User: The target is a DUF1636 domain-containing protein from Alphaproteobacteria.

Target sequence: MSESCRPRLIICTTCRAGHALEEGAATPGARLHAALERVIEDAGAPVELQATACLANCDRGCSGAIAMRGKWTYLLGLLSPEHAADLLAYSAAYAASASGTVLPSRRPASLQRMVMGRVPPLEPAR

Starting nanobody, numbered sequentially like the target: QVQLVESGGGSVQAGGSLRLSCAASGTTLRAYAIGWFRQAPGKEREGVAALAPAFGNTYYADSVKGRFTVSLDNAKNTVYLQMNSLKPEDTALYYCAAKLASFEADLLEEKYDYWGQGTQVTVSA

Predicted complex (target, then binder):
């Protein structure tokens, strides 16, 4: 699976980040997803972007996750649409890390507090 | 497509200063590592300085440490190279280059994907 060498950046598009929205307005999560689509396309970046429903972290939103085969998966919060370029940069650092770990001091400054949790890589079923 | 345009080159006497600019279109430079390279007549191109703005780290070649400073203006989508205490050996064609950001901003030119056409810097003795 040649595409498995790409990090997958998952963004909750239903996340309101604790805000009431005017009728018809895009959620903060949907706005973040759209901003990421733009910067990924402009850069030709090797990142898969995925929209998802609620990640059970709306009070600390916007929420997302980053995963890649063989690496730890990180649950992300405290995100906003203005983080799109920094999230793309973070995704590259994640991909270059063997375990997917990017220490707080090595993250973009705007994203140092975004990690809400992590899970280990799944082992093959047996 | 990413396009990079350098400017700010010129002639200056030794001990003087210049500030080079690298303006980008087609992308947001904050998502990149940006490097400055230079090529003197008859020599190979060499790395001078690099910046990974999202991560806040920089690298400098030993020959320019303490004299050159690289920075990004996000609003103008422009990287600057401030060159102070210039020496005749700094005379070269200066290039701006970019690659998708990683924590390690480095001076390995083969890793850079996008290149400007260069701006000439001439330092008189």
């Amino acid at each position: 699976m040649s595409e498995s060498c790409r990090p997958r950046l998952i963004i909750c598009t239903t996340c309101r980040a604790g805000h009431a929205l005017e009728e018809g307005a895009a959620t903060p999560g949907a706005r973040l997803h759209a901003a990421l689509e733009r910067v990924i396309e402009d850069a030709g970046a090797p990142v898969e972007l995925q929209a998802t429903a609620c990640l059970a972290n709306c009070d600390r939103g916007c929420s997302g996750a980053i995963a890649m085969r063989g690496k730890w998966t990180y649950l992300l919060g405290l995100l906003s649409p203005e983080h799109a370029a920094d999230l793309l940069a973070y995704s590259a650092a994640y991909a270059a890390s063997a375990s997917g770990t990017v220490l707080p001091s090595r993250r973009p400054a705007s994203l140092q507090r975004m990690v809400m949790g992590r899970v280990p890589p799944l082992e093959p079923a047996r | 497509q990413v396009q990079l345009v350098e400017s700010g080159g010129g002639s200056v006497q030794a001990g003087g200063s210049l500030r080079l600019s690298c303006a980008a279109s087609g992308t947001t430079l904050r998502a990149y590592a940006i490097g400055w390279f230079r090529q003197a007549p008859g020599k190979e191109r060499e790395g001078v300085a690099a910046l990974a703005p999202a991560f806040g780290n920089t690298y400098y070649a030993d020959s320019v440490k303490g004299r050159f400073t690289v920075s990004l203006d996000n609003a103008k989508n422009t990287v600057y190279l401030q060159m102070n205490s210039l020496k005749p050996e700094d005379t070269a064609l200066y290039y701006c280059a970019a690659k998708l950001a990683s924590f390690e901003a480095d001076l390995l030119e083969e890793k850079y994907d996008y290149w400007g056409q260069g701006t000439q810097v001439t330092v008189s003795a």

Reply: All structures and binding outcomes here are computed predictions rather than measurements.

User: Does the Ser102→Ala variant, edited in CDR3, outperform the starting design at binding?

Reply: No, it is predicted to underperform. The edit removes a hydroxyl, but neither version has a reliable placement on the target, so contacts cannot explain the drop. Ser102 stays.

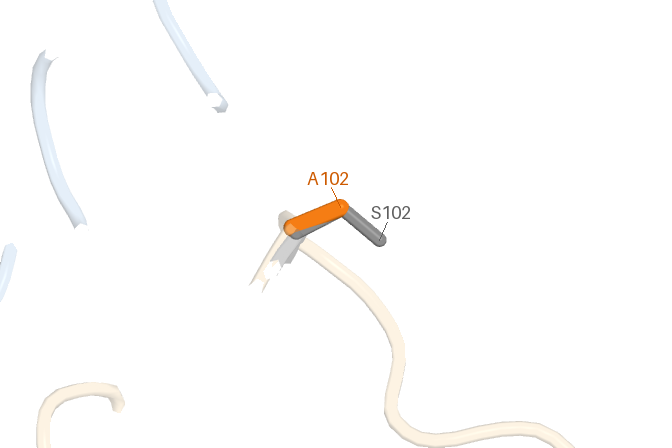
Ser102→Ala, with no target residue close enough to draw; close-ups show the old side chain gray, the new one orange and target residues blue. Only one of the repeated predictions is pictured each time, with dashes for its possible hydrogen bonds; the text goes by what most predictions agree on, which may be fewer bonds.

User: Evaluate how Ala105→Leu, also in CDR3, affects this binder.

Reply: It is predicted to outperform the start by a wide margin, and becomes the working design. The binder now settles into a defined pose, yet Leu105 makes no consistent contact with the target. The larger hydrophobic side chain may help indirectly, by shaping CDR3.

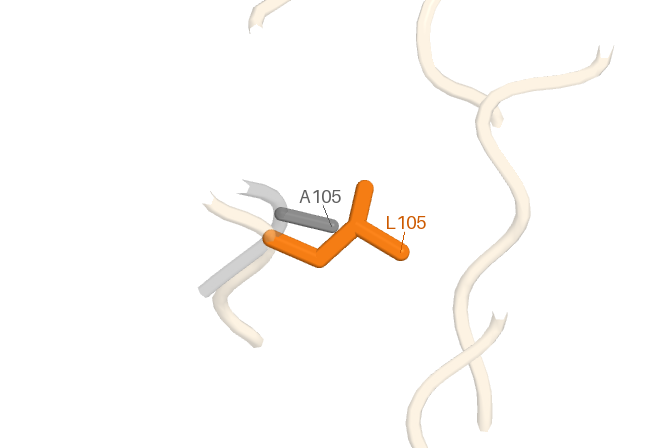
Ala105→Leu, with no target residue near enough to show.

User: Good or bad for binding: Phe103→Thr in CDR3?

Reply: Very bad, by the prediction. Phe103 rests against the target's Arg106, on a loop, and with threonine the binder has no dependable pose. An aromatic ring offers arginine a broad surface that a small polar side chain probably cannot replace.

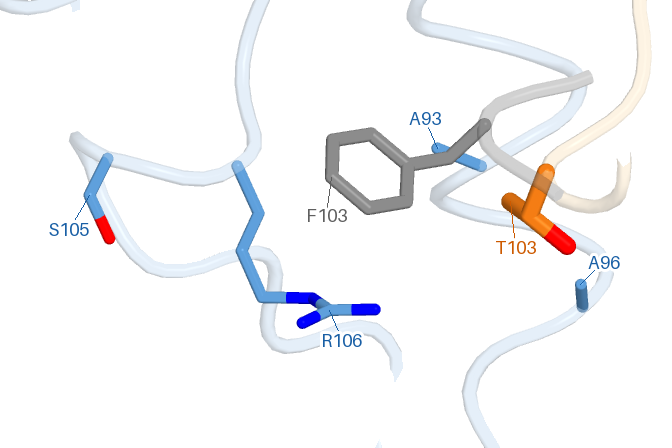
Phe103→Thr beside the target's Ala93, Ala96, Ser105 and Arg106.

User: Does Arg30→Ser in CDR1 outperform the working design?

Reply: No, its predicted binding is far weaker. Arg30 lies against the target's helical Ala85 and Asp86 and forms a salt bridge with the latter. Serine has neither the reach nor the charge for this, which may be why the placement becomes uncertain.

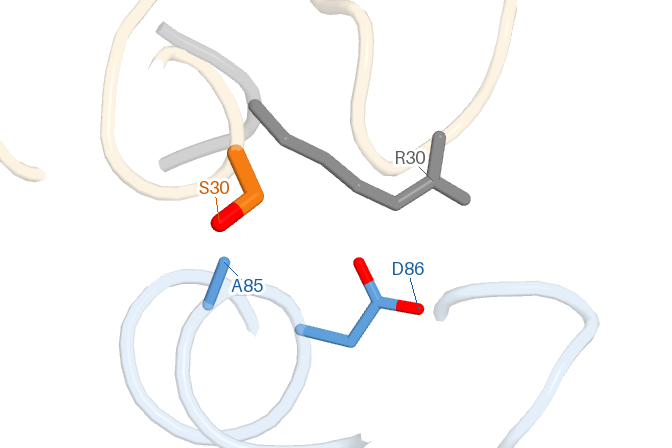
Arg30→Ser, overlaid on the earlier pose, with the target's Ala85 and Asp86.

User: How does Thr27→Arg in CDR1 affect the binder?

Reply: It is expected to fall far short of the working design. Thr27 only grazes the target's Asp42, whereas arginine presses against that residue and hydrogen-bonds to its backbone. However, the binder's Ala31 loses contact with the target's Ala85. Fitting in the long side chain may pull the rest of CDR1 out of position.

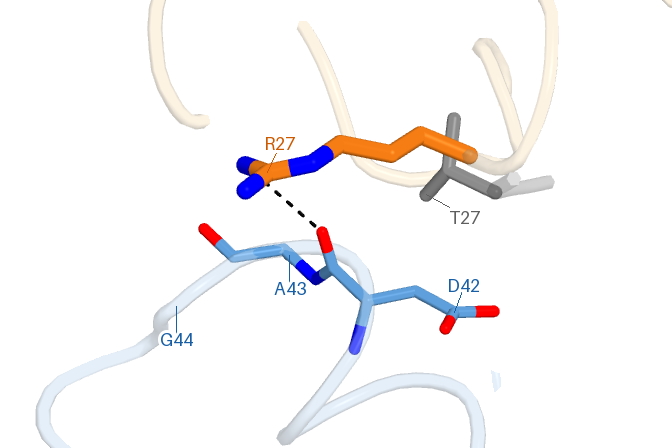
Thr27→Arg near the target's Asp42, Ala43 and Gly44.

User: Is Phe103→Asp good or bad for binding?

Reply: The prediction is very bad. Aspartate could in principle pair with the target's Arg106, but the ring's packing is gone and no reliable pose remains. As with threonine, the likely problem is too little nonpolar surface.

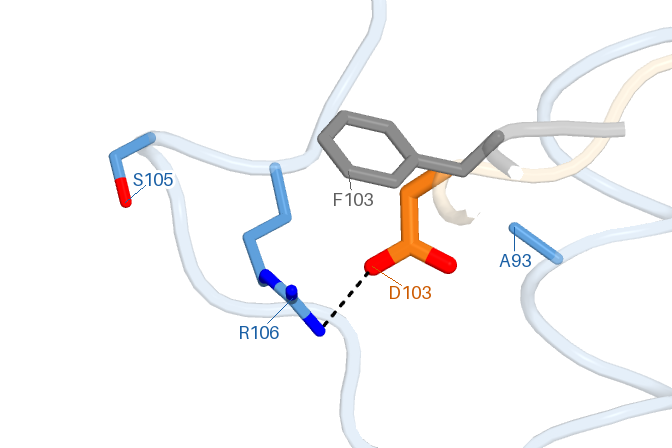
Phe103→Asp with the target's Ala93, Ser105 and Arg106.

User: Does the Phe55→Trp variant, in CDR2, outperform the working design?

Reply: No, it is predicted to underperform badly. Phe55 nestles between the target's helical Ala89 and Ala93 and its loop residues Arg106, Arg107 and Pro108. Tryptophan keeps Ala89, Arg107 and Pro108, trades packing on Arg106 for a hydrogen bond to its backbone, and loses Ala93. The binder's Ala54 also comes off the target's Asp86, suggesting that the larger ring does not seat as well.

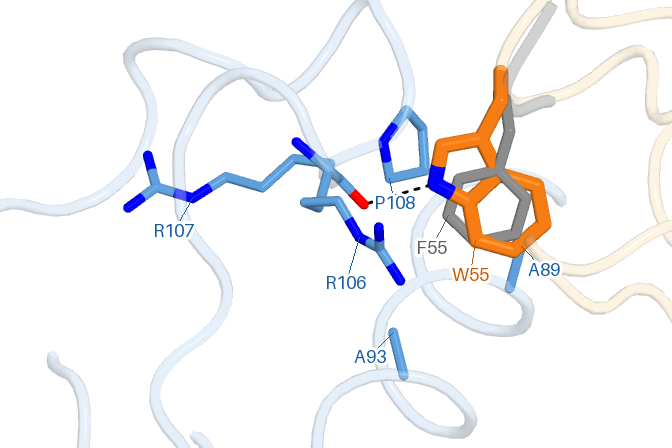
Phe55→Trp among the target's Ala89, Ala93, Arg106, Arg107 and Pro108.

User: Evaluate Phe103→Ile against the working design.

Reply: It probably underperforms, though the predicted loss is smaller than with threonine or aspartate. Isoleucine still leans on the target's Arg106. Hydrophobic bulk seems to preserve the contact, while a flat ring, capable of a cation–π interaction, may suit arginine better.

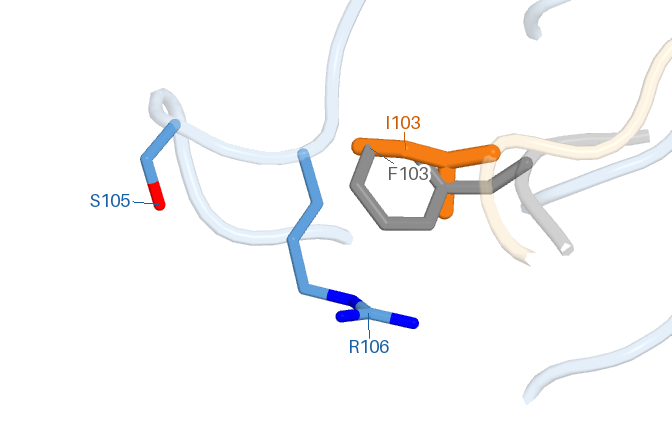
Phe103→Ile next to the target's Ser105 and Arg106.

User: Good or bad: Tyr32→Arg in CDR1?

Reply: Very bad for predicted binding. Tyr32 sits against the target's Ala43, and with arginine the binder finds no trustworthy placement. A charge may be poorly accommodated beside that small nonpolar residue.

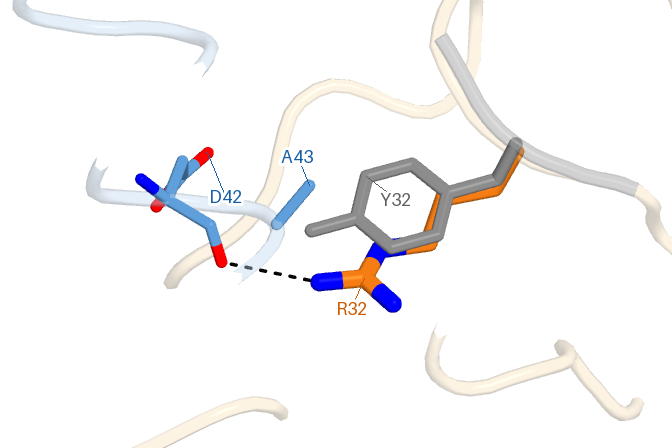
Tyr32→Arg near the target's Asp42 and Ala43.

User: Does Ala101→Trp in CDR3 beat the working design?

Reply: No, it is modelled as weaker. Ala101 touches the target's Ala89, while tryptophan instead spreads across Pro7, Ala45, Pro46, Val47, Ser91, Ala92 and Ala95. Meanwhile the binder's Phe103 and Glu104 both lose hold of the target's Arg106. The new packing apparently shifts the binder and does not repay that loss.

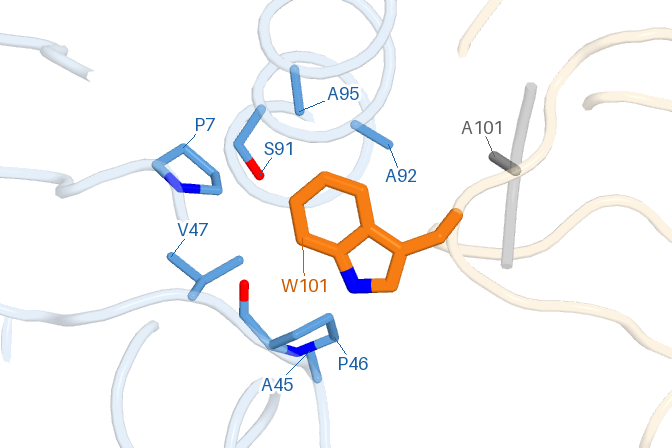
Ala101→Trp, with the old binder laid onto the new pose, among the target's Pro7, Ala45, Pro46, Val47, Ser91, Ala92 and Ala95.

User: What does Glu104→Trp in CDR3 do?

Reply: It probably underperforms the working design in predicted binding. Glu104 forms a salt bridge with the target's Arg106, and tryptophan merely packs against it. With the binder's Phe103 already supplying a ring, an opposite charge seems more useful than a second one.

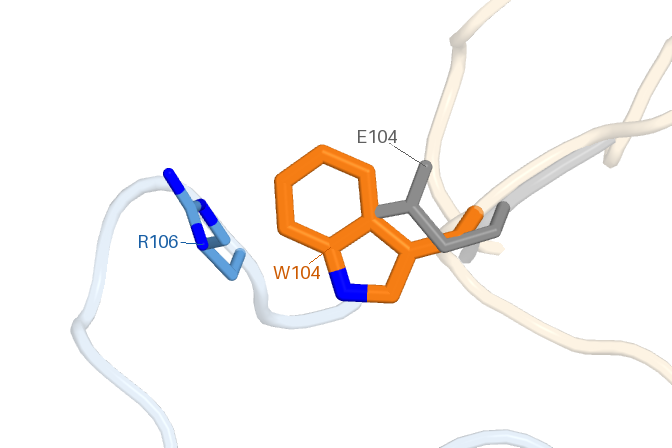
Glu104→Trp beside the target's Arg106.

User: Is Phe55→Asp good or bad?

Reply: Very bad, as computed. Phenylalanine's packing between the target's helix and loop is lost, along with any dependable pose. Despite the nearby arginines, this site presumably needs a fitted hydrophobic group, and burying a carboxylate against alanines and proline would be costly.

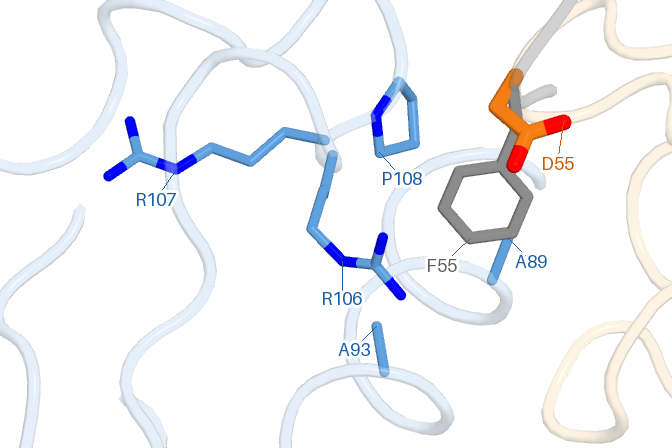
Phe55→Asp, overlaid on the earlier pose, with the target's Ala89, Ala93, Arg106, Arg107 and Pro108.

User: Does the Gly26→Val variant, in CDR1, outperform the working design?

Reply: Yes, it is predicted to, and this step carries forward. Glycine hardly reaches the target's Asp42, whereas valine packs against it. The binder's Thr27 gains hydrogen bonds to Asp42 through both backbone and side chain, and its Ala31 meets the target's Leu88. Valine may steady CDR1 against the helix, apparently outweighing the contacts that the binder's Phe55 loses with Ala93 and its Leu100 with Ala45.

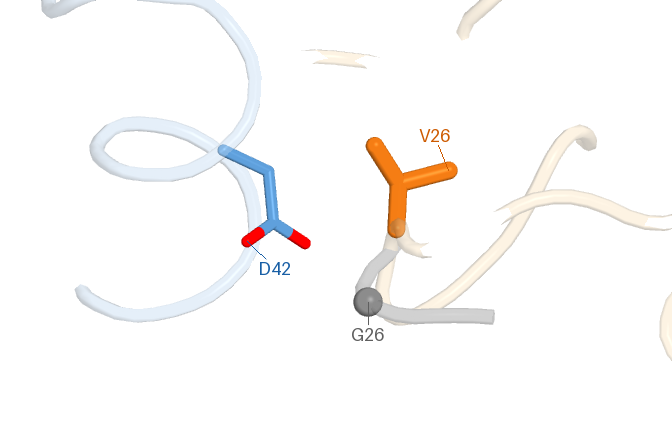
Gly26→Val next to the target's Asp42.

User: Evaluate Thr27→Leu on this working design.

Reply: It is expected to underperform. Thr27's hydrogen bonds to the target's Asp42 disappear, and leucine only brushes that residue. The binder's Leu100 regains the target's Ala45 but leaves Pro46, Leu88 and Ala92. In this arrangement, threonine's bonding probably helps hold the interface in register.

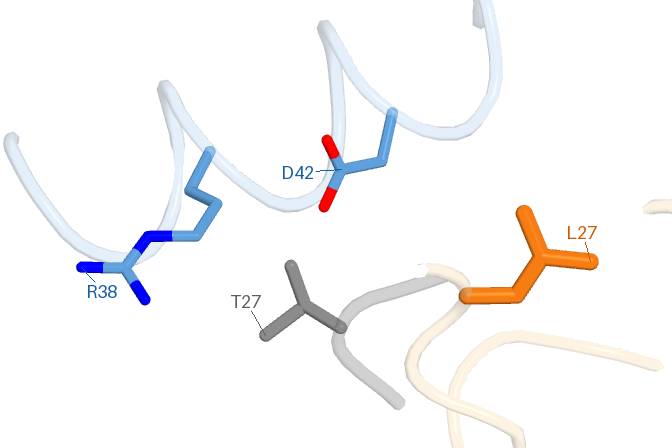
Thr27→Leu near the target's Arg38 and Asp42.

User: Good or bad for binding: Tyr32→Met?

Reply: Good, by the prediction, so Met32 joins the working design. Methionine touches the target's Ala43 more lightly than tyrosine does, and the binder's Thr27 now packs there, swapping its earlier bonds to Asp42 for one to that residue's backbone. The binder's Phe55 recovers Ala93, while its Leu100 loses Leu88. A slimmer, uncharged side chain may let its neighbours settle better.

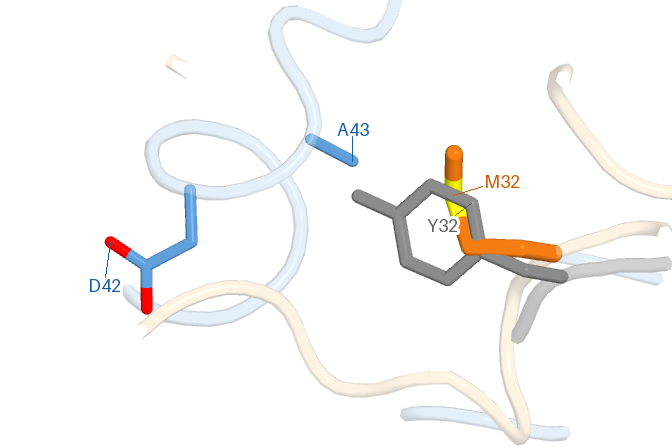
Tyr32→Met beside the target's Asp42 and Ala43.

User: Does Glu104→Asp outperform the working design?

Reply: No, they are predicted to perform alike, and Glu104 stays. The shorter aspartate keeps the salt bridge to the target's Arg106. Taken with the tryptophan result, this suggests that charge matters more here than length.

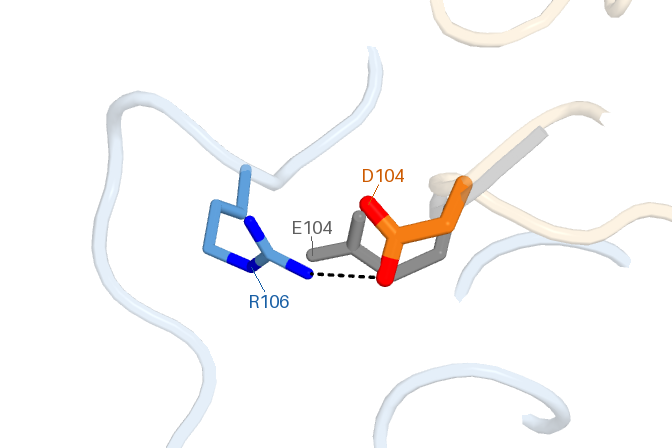
Glu104→Asp with the target's Arg106.

User: Evaluate Thr27→Leu now that Met32 is in place.

Reply: It probably matches the working design in predicted binding, so Thr27 remains. Leucine gives up the hydrogen bond to the backbone of the target's Asp42 but still packs on Ala43. The binder's Thr28 gains the target's Val39, its Met32 sits closer against Ala43, and its Tyr114 hydrogen-bonds to Ala43's backbone. These gains may offset the lost bond, so an edit's cost can depend on its neighbours.

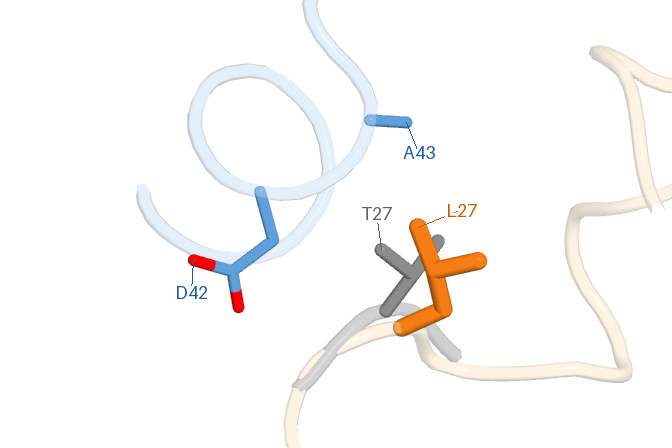
Thr27→Leu near the target's Asp42 and Ala43.

User: Good or bad: Ala31→Trp in CDR1?

Reply: Very bad, according to the prediction. Ala31 tucks against the target's Ala85 and Leu88, and with tryptophan no reliable pose emerges. There is probably no room for so large a ring against this helix.

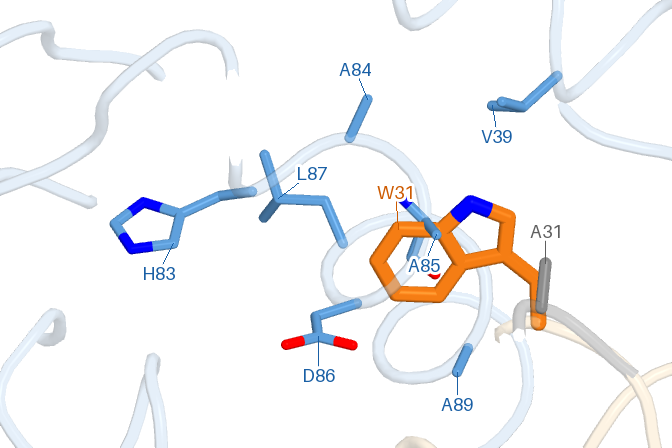
Ala31→Trp, overlaid on the earlier pose, near the target's Val39, His83, Ala84, Ala85, Asp86, Leu87 and Ala89.

User: Which design comes out best overall?

Reply: The one combining Ala105→Leu, Gly26→Val and Tyr32→Met. It is predicted to bind far better than the start, with a confidently modelled interface.

Final sequence: QVQLVESGGGSVQAGGSLRLSCAASVTTLRAMAIGWFRQAPGKEREGVAALAPAFGNTYYADSVKGRFTVSLDNAKNTVYLQMNSLKPEDTALYYCAAKLASFELDLLEEKYDYWGQGTQVTVSA

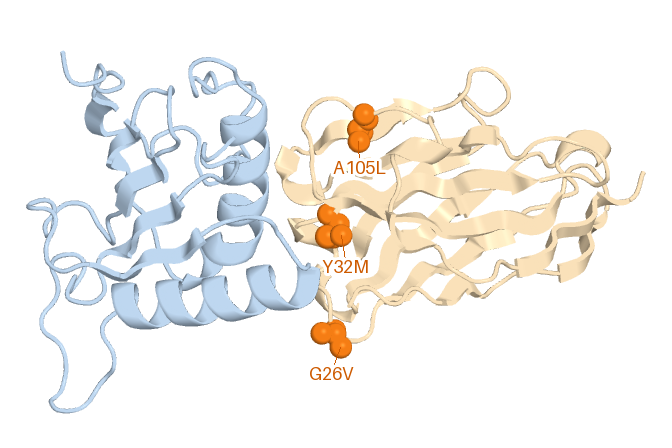
The final complex, with the target pale blue, the binder pale orange and side chains that differ from the start as orange spheres.

User: What does this target want from a binder?

Reply: The predictions favor a close fit along its alanine-rich helices, with complementary charges at its Asp86 and Arg106. On the binder, that means Arg30 pairing with Asp86 and an acidic residue at 104 pairing with Arg106, which also takes the ring of Phe103. Phe55 fills the space between the target's helix and loop better than either a larger ring or an acid.

Small side chains are favored at the binder's 31 and 101, facing the target's Ala85, Leu88 and Ala89. The binder's Ala54 and Leu100 add packing, though neither is varied. Near the target's Asp42 and Ala43, the predictions favor Val26, a slim, uncharged Met32 and Thr27, with leucine an equal at 27 once Met32 is present. Leu105 is strongly favored despite lacking a steady contact.

They disfavor arginine at 27 or 32, serine at 30, small polar residues at 103, and tryptophan at 31, 55, 101 or 104. Extra contacts at one position are a poor trade when established ones elsewhere are lost.